The target is head decoration protein.

Target sequence: MAETFTYDNLIVGGDVVTDGAVLEAGQNLKRGAVLGKVDATGELKLSDDAATDGSQSVYAILNEDCDASGGAKRCAIIIAGEVNANSLIFGGNHTAASTKDAFRDLGIYLKEGE

Starting binder sequence: SPYEEAVKEKAYEVLGRNKRLRKKAGISEKELKKILKNPKANEKKLAEIFSRLSEEELMILIRSAKRELKEEQ

This is the structural model for those sequences.
Amino acid sequence: MAETFTYDNLIVGGDVVTDGAVLEAGQNLKRGAVLGKVDATGELKLSDDAATDGSQSVYAILNEDCDASGGAKRCAIIIAGEVNANSLIFGGNHTAASTKDAFRDLGIYLKEGE
Amino acid sequence: SPYEEAVKEKAYEVLGRNKRLRKKAGISEKELKKILKNPKANEKKLAEIFSRLSEEELMILIRSAKRELKEEQ
């Protein structure tokens, strides 16, 4: 039996709702990245609490690895349901604790994982 | 039932907080807050607003409402 491991179990339970979105050119992100939306374009990027373009506010969670370094790219996102807080990737000074209420407003519930 | 009434009331609160779903329903936060000051008087308007949402979007509201009620017990 494996002794130490890290499980990347992003989805908790079975009732997450997904959608399609566009990841901004220049982003290269892994599944679990906490995304914000740029107000001017509607495109997504890693949410950084210090941003001023609208993406400082959490919007969704990336549901697949997505490399938009060569140009903006469509990606799958989680927009509702329960997710493992330990599988999230945060930008800036965001944490599970600091984003919990904002995600809850969107119908995304952060749970402590196994 | 008392549970069903509590879920409906919580779903109104959930919609009020969820900007994504409010945009889909075509209602501003300010307008919805006014309606929710007296939900019984505005039942027809609330029903019309909810009719703009898909079944999946309504399930988001209902599931979120149930999760939040469970947390409050």
């Amino acid at each position: 039996m494996a002794e130490t491991f890290t499980y990347d179990n992003l989805i908790v339970g079975g009732d997450v709702v997904t959608d399609g979105a566009v990841l901004e050119a220049g982003q290269n992100l892994k599944r679990g990245a906490v995304l914000g939306k740029v107000d001017a374009t509607g495109e997504l990027k890693l949410s950084d609490d210090a941003a001023t373009d609208g993406s400082q506010s959490v919007y969704a969670i990336l549901n697949e690895d997505c490399d938009a370094s060569g140009g903006a790219k469509r990606c799958a996102i989680i927009i509702a349901g329960e997710v493992n807080a330990n599988s999230l990737i945060f930008g800036g000074n965001h944490t599970a604790a600091s984003t919990k209420d904002a995600f809850r407003d969107l119908g995304i519930y952060l749970k402590e994982g196994e | 039932s008392p549970y069903e009434e509590a879920v409906k009331e919580k779903a109104y609160e959930v919609l009020g907080r969820n900007k994504r779903l409010r945009k889909k329903a075509g209602i501003s936060e300010k307008e919805l807050k006014k309606i929710l000051k007296n939900p019984k008087a505005n039942e027809k308007k609330l029903a019309e607003i909810f009719s703009r949402l898909s079944e999946e979007e309504l399930m988001i509201l209902i599931r979120s409402a149930k999760r939040e009620l469970k947390e409050e017990q």

All structures and effects on binding described here are a prediction model's best guesses, not measurements.

The first mutant changes binder Ser64 to Phe and ranks far lower than the parent sequence, meaning the best design so far. Ser64, in helix 5, lies against target Tyr109 and hydrogen-bonds to it. With Phe, the model cannot place the binder reliably, suggesting too little room for a ring.

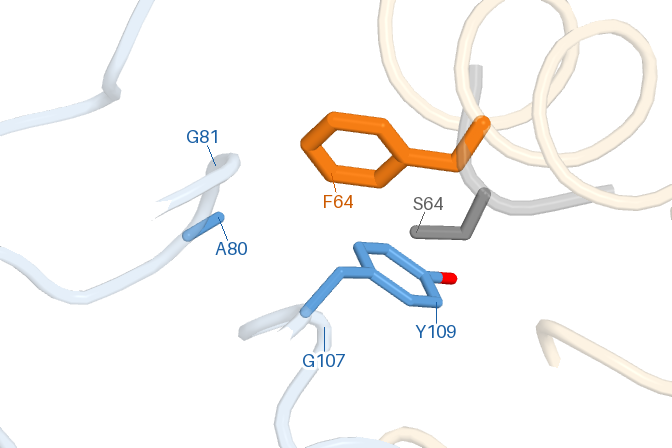
Ser64 to Phe near target Gly107 and Tyr109, with the old side chain gray, the new one orange and target residues blue. These views use one predicted model apiece and draw its polar contacts as dashes; the description keeps to bonds found in a majority of the models.

Changing Arg20 to Gln, Glu56 to Pro, Ile60 to Leu and Ser64 to Ala together puts the binder far behind in the prediction. Arg20, in helix 2, had hydrogen-bonded to the backbone of target Tyr59 and Ile79, while Glu56 and Ile60 touched target Val17. Proline may also disturb helix 5, but no dependable arrangement emerges, and no single change can be blamed.

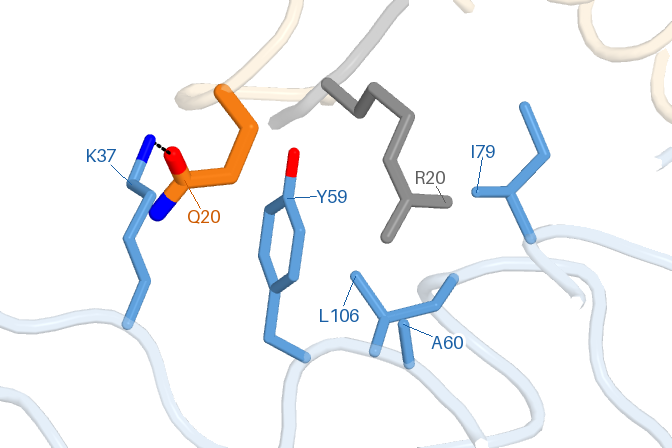
Arg20 to Gln near target Tyr59, Ile79 and Leu106.

With Glu56 to Tyr alone, the binder is less likely to bind, by the model. Tyr keeps the contact with target Val17 and adds a hydrogen bond to the backbone of target Thr18. These contacts do not explain the decline.

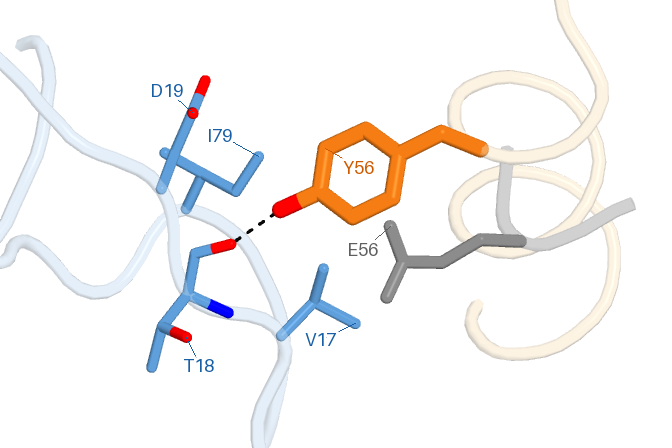
Glu56 to Tyr beside target Val17, Thr18 and Asp19.

Glu71 to Val is predicted to destabilize the complex greatly. From helix 5, Glu71 forms salt bridges with target Arg104 and Lys111. Val makes no lasting contact, and binder Glu68 also loses its bridge to Arg104. This basic patch appears to need acidic partners.

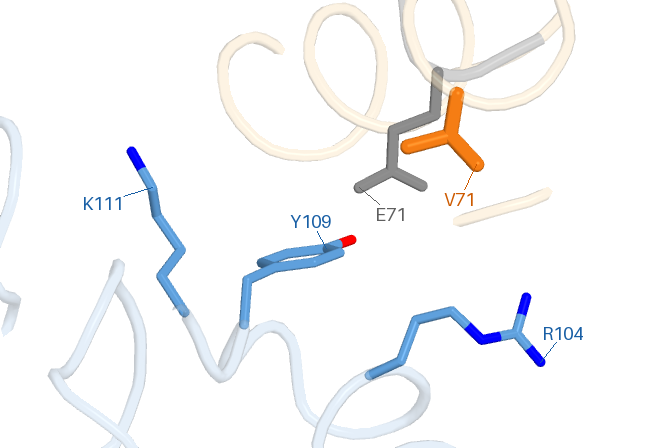
Glu71 to Val near target Arg104 and Lys111.

Lys23 to Glu, in helix 2, leaves the ranking about level. Lys had no persistent partner, whereas Glu pairs with target Lys37, and binder Lys24 now pairs with target Asp19. Losses elsewhere, including binder Ser64's packing against target Tyr109, may offset these gains. The parent sequence is kept.

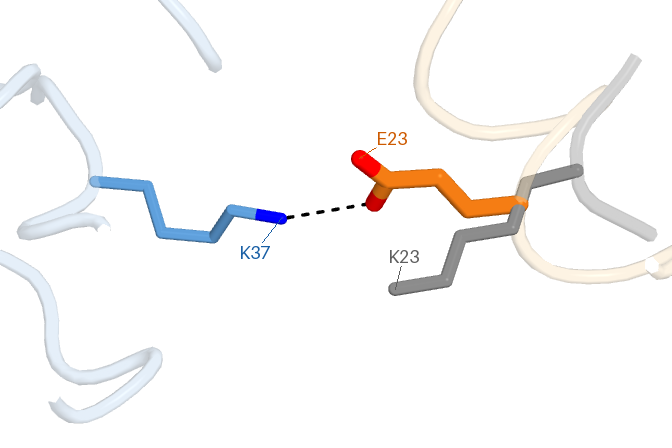
Lys23 to Glu beside target Lys37.

The mutant with Arg67 to Tyr comes out ahead in the prediction and becomes the parent sequence. Both side chains reach from helix 5 to target Glu82 and Tyr109, but Tyr gives up the salt bridge to Glu82. A neutral ring may suit this surface better, since the target also has positive charge nearby.

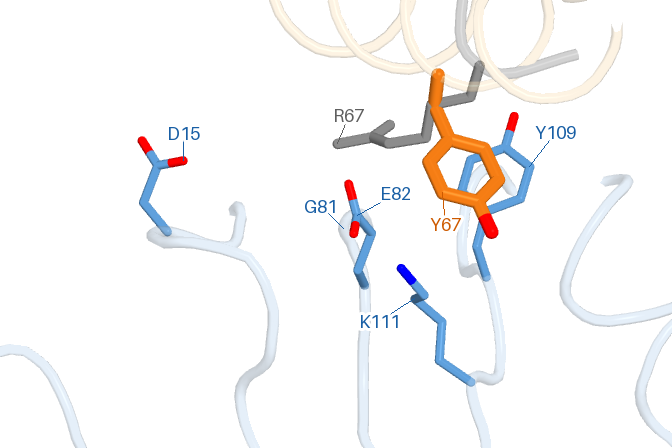
Arg67 to Tyr among target Glu82, Tyr109 and Lys111.

Ser64 to Glu makes binding far less likely, by the model. Serine rests against target Tyr109, while the mutant has no trustworthy docking position. Glu and Phe differ greatly in chemistry but both exceed Ser in size, which points to crowding.

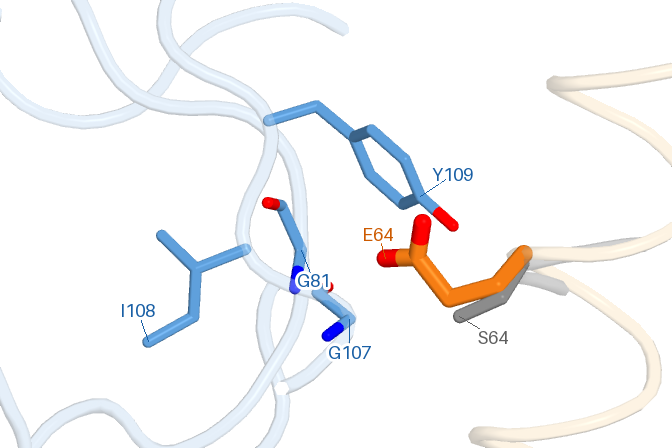
Ser64 to Glu, laid onto the parent's pose, near target Gly107 and Tyr109.

Glu56 to Lys is predicted to stabilize the complex, and the change is carried forward. Lys retains the contact with target Val17, hydrogen-bonds to the backbone of Thr18 and forms a salt bridge with Asp19. Tyr made that backbone bond without benefit, so the likelier advantage is that Lys pairs with the target's acid.

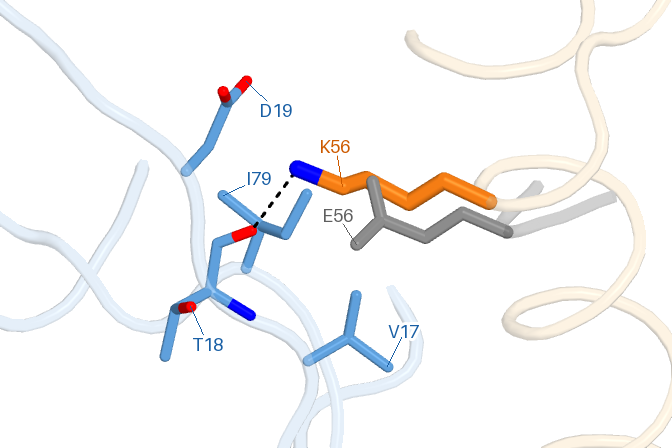
Glu56 to Lys beside target Val17, Thr18 and Asp19.

The next mutant combines Tyr3 to Glu, Val14 to Ile, Arg63 to Met and Lys66 to Glu, and it ranks higher. Only position 63, in helix 5, consistently touches the target, trading Arg's hydrogen bond to the backbone of target Asp15 for Met's nonpolar contact with target Val17. That could help, though the credit cannot be divided. All four changes enter the parent sequence.

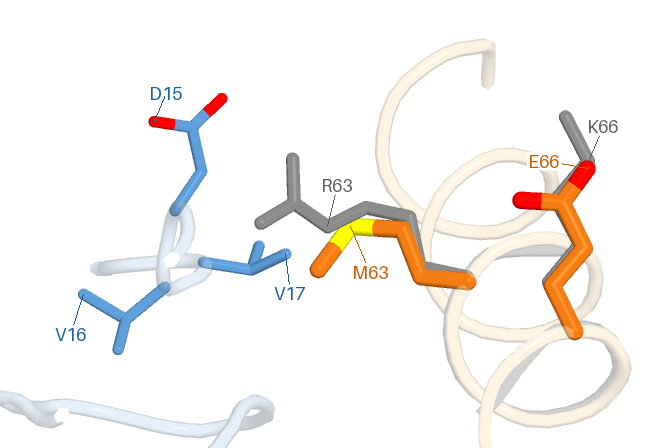
Arg63 to Met and Lys66 to Glu, shown with target Asp15, Val16 and Val17.

Ser64 to His falls far behind in the prediction. His still touches target Tyr109, reaches Gly107 and hydrogen-bonds to the backbone of Arg104. The extra contacts do not account for the drop, but a bulkier residue here may again hinder the seating of the helix.

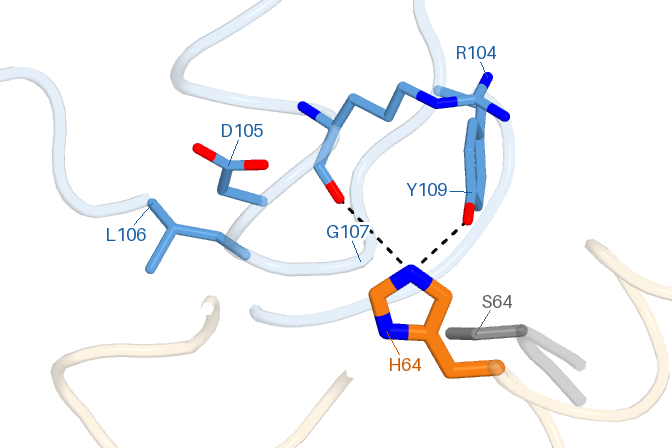
Ser64 to His near target Arg104, Gly107 and Tyr109.

Together, Arg17 to His, Asn18 to Val, Arg20 to Ile and Ile60 to Leu rank far lower, and the model finds no convincing complex. In the parent sequence, Arg17 pairs with target Asp105, the loop residue Asn18 hydrogen-bonds to the backbone of target Asp105 and Leu106, and Arg20 bonds to that of target Tyr59. Val and Ile side chains cannot make such bonds, a plausible cause, though no change is isolated.

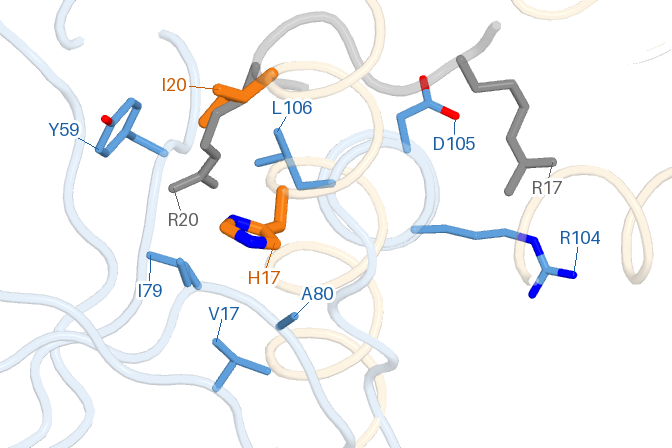
Arg20 to Ile and Arg17 to His, laid onto the parent's pose, near target Tyr59, Asp105 and Leu106.

A mutant carrying Glu29 to Lys, Ile35 to Leu, Lys56 to Glu and Met63 to Asn finishes roughly even and is not adopted. Positions 29 and 35, in helix 3, stay clear of the target. Glu56 loses the bonds to target Thr18 and Asp19, and Asn63 leaves target Val17. The contacts do not explain the tie, which cautions against treating Lys56 or Met63 as essential.

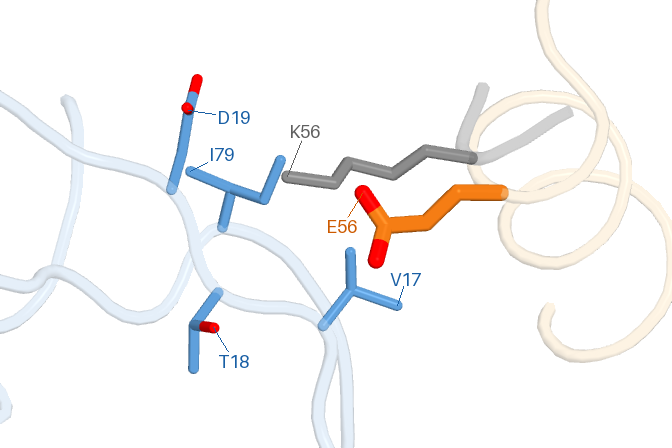
Lys56 to Glu beside target Val17, Thr18 and Asp19.

Lys56 to Arg comes out behind in the prediction. Arg reproduces Lys's contacts with target Val17, Thr18 and Asp19, salt bridge included, so these offer no explanation. Positive charge alone is apparently not enough, and the shape of the side chain may matter too.

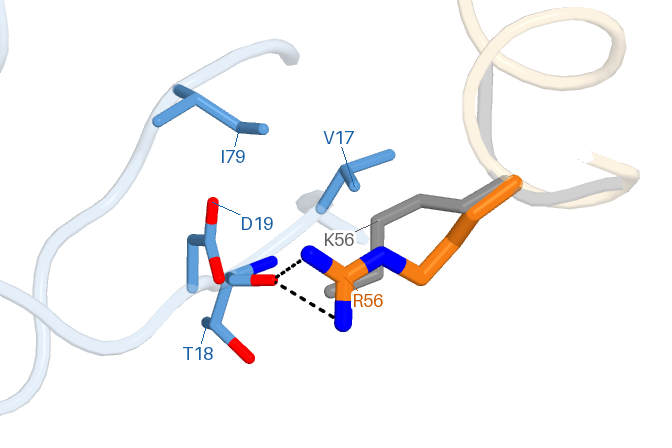
Lys56 to Arg beside target Val17, Thr18 and Asp19.

The combination of Lys56 to Tyr, Ile60 to Val, Met63 to Pro and Glu71 to Ala is predicted to destabilize the complex severely. The salt bridges to target Asp19 and Arg104 disappear, the shorter Val60 no longer reaches target Ile79, and Pro63 leaves target Val17 while possibly bending helix 5. Any of these could contribute.

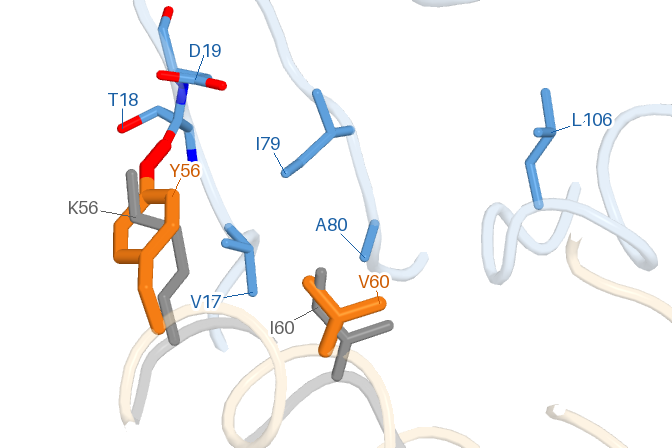
Lys56 to Tyr and Ile60 to Val near target Val17, Asp19 and Ile79.

With Arg20 to Phe, Lys56 to Arg, Glu68 to Ser and Glu71 to Ala, the binder is much less likely to bind, by the model, and its placement is uncertain. Glu68 had hydrogen-bonded to target Tyr109 and, like Glu71, paired with target Arg104. Removing both acids and Arg20's hydrogen bond to the target backbone probably costs more than the change at 56, though their shares are unknown.

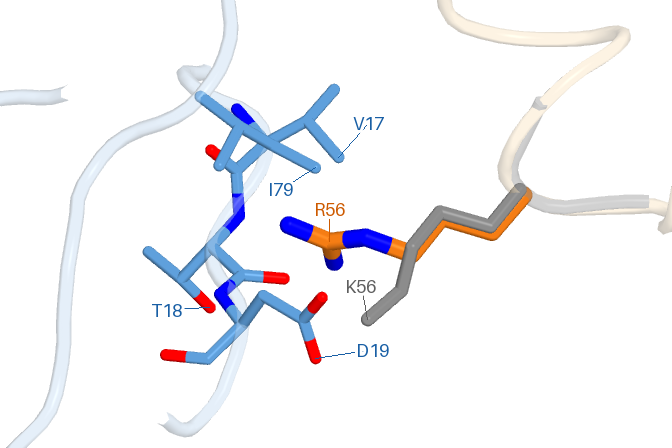
Lys56 to Arg, laid onto the parent's pose, beside target Val17, Thr18 and Asp19.

Ile60 to Glu ranks lower. Ile sits against a nonpolar patch formed by target Val17, Ile79 and Ala80. Glu loses Ile79, and binder Arg20 loses its bond to target Tyr59 and its contact with Leu106. Placing a charge on this greasy surface is probably costly.

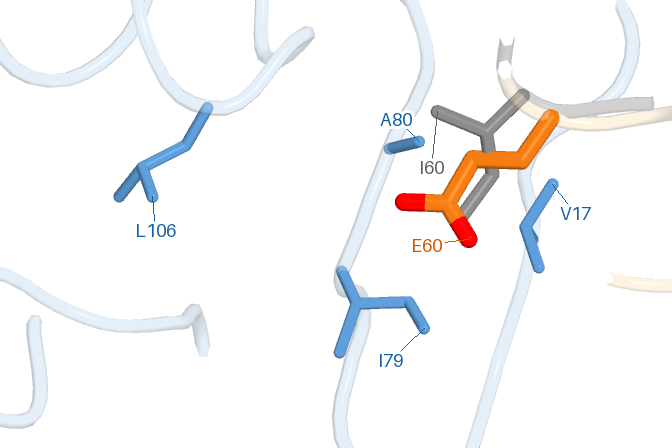
Ile60 to Glu among target Val17, Ile79 and Ala80.

Returning Tyr67 to Arg puts the mutant behind in the prediction. Arg keeps the contacts with target Glu82 and Tyr109 and restores the salt bridge to Glu82, but it also approaches target Lys111. Repulsion between these like charges may outweigh the bridge.

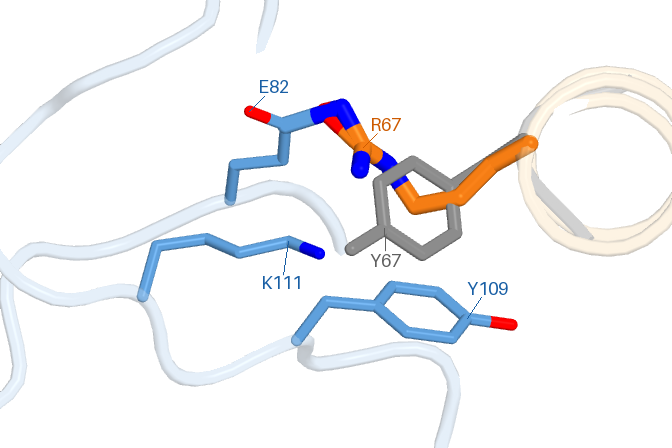
Tyr67 to Arg among target Glu82, Tyr109 and Lys111.

Arg17 to Ile, in helix 1, is predicted to destabilize the complex sharply. Ile still touches target Asp105 but cannot form Arg's salt bridge, and binder Glu71 loses its own bridge to target Arg104. The pairing with Asp105 seems worth the closeness of Arg17 to the positive Arg104, perhaps because it steadies the neighboring contacts.

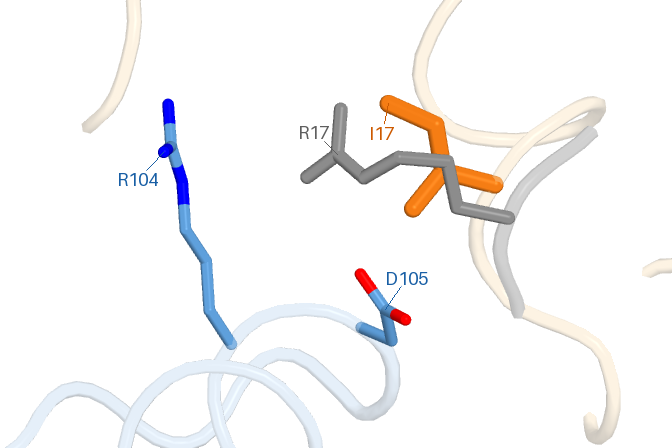
Arg17 to Ile beside target Arg104 and Asp105.

The best design overall ranks far higher than the start and has a confidently predicted interface. It carries Tyr3 to Glu, Val14 to Ile, Glu56 to Lys, Arg63 to Met, Lys66 to Glu and Arg67 to Tyr.

Final binder sequence: SPEEEAVKEKAYEILGRNKRLRKKAGISEKELKKILKNPKANEKKLAEIFSRLSEKELMILIMSAEYELKEEQ

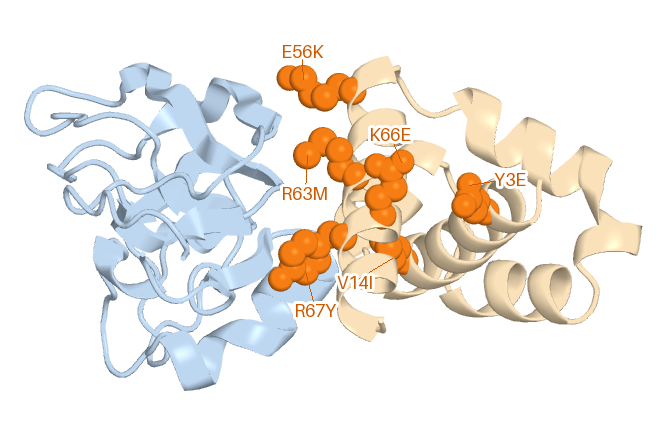
The final complex, with the target pale blue, the binder pale orange and side chains that differ from the start as orange spheres.

Against this target, the predictions favor a binder with matched charges around a nonpolar contact. Arg17 pairs with target Asp105, and Glu68 and Glu71 with target Arg104, while binder Asn18 and Arg20 hydrogen-bond to the target backbone. Of these, only positions 17 and 71 are changed singly, and both fare far worse in the model with a nonpolar residue.

Along helix 5, the predictions favor hydrophobic Ile60 over target Val17, Ile79 and Ala80, with Met63 as a possible helper. They prefer a small Ser64 and a neutral, aromatic Tyr67 beside target Tyr109. Lys is the best residue tried at binder position 56, facing target Asp19, although Glu is tolerated in one combination.

The model's results argue against larger side chains at binder position 64, an acid at 60, Arg at 67, Arg or Tyr at 56 and, less certainly, proline in helix 5. An added hydrogen bond or salt bridge does not by itself improve predicted binding.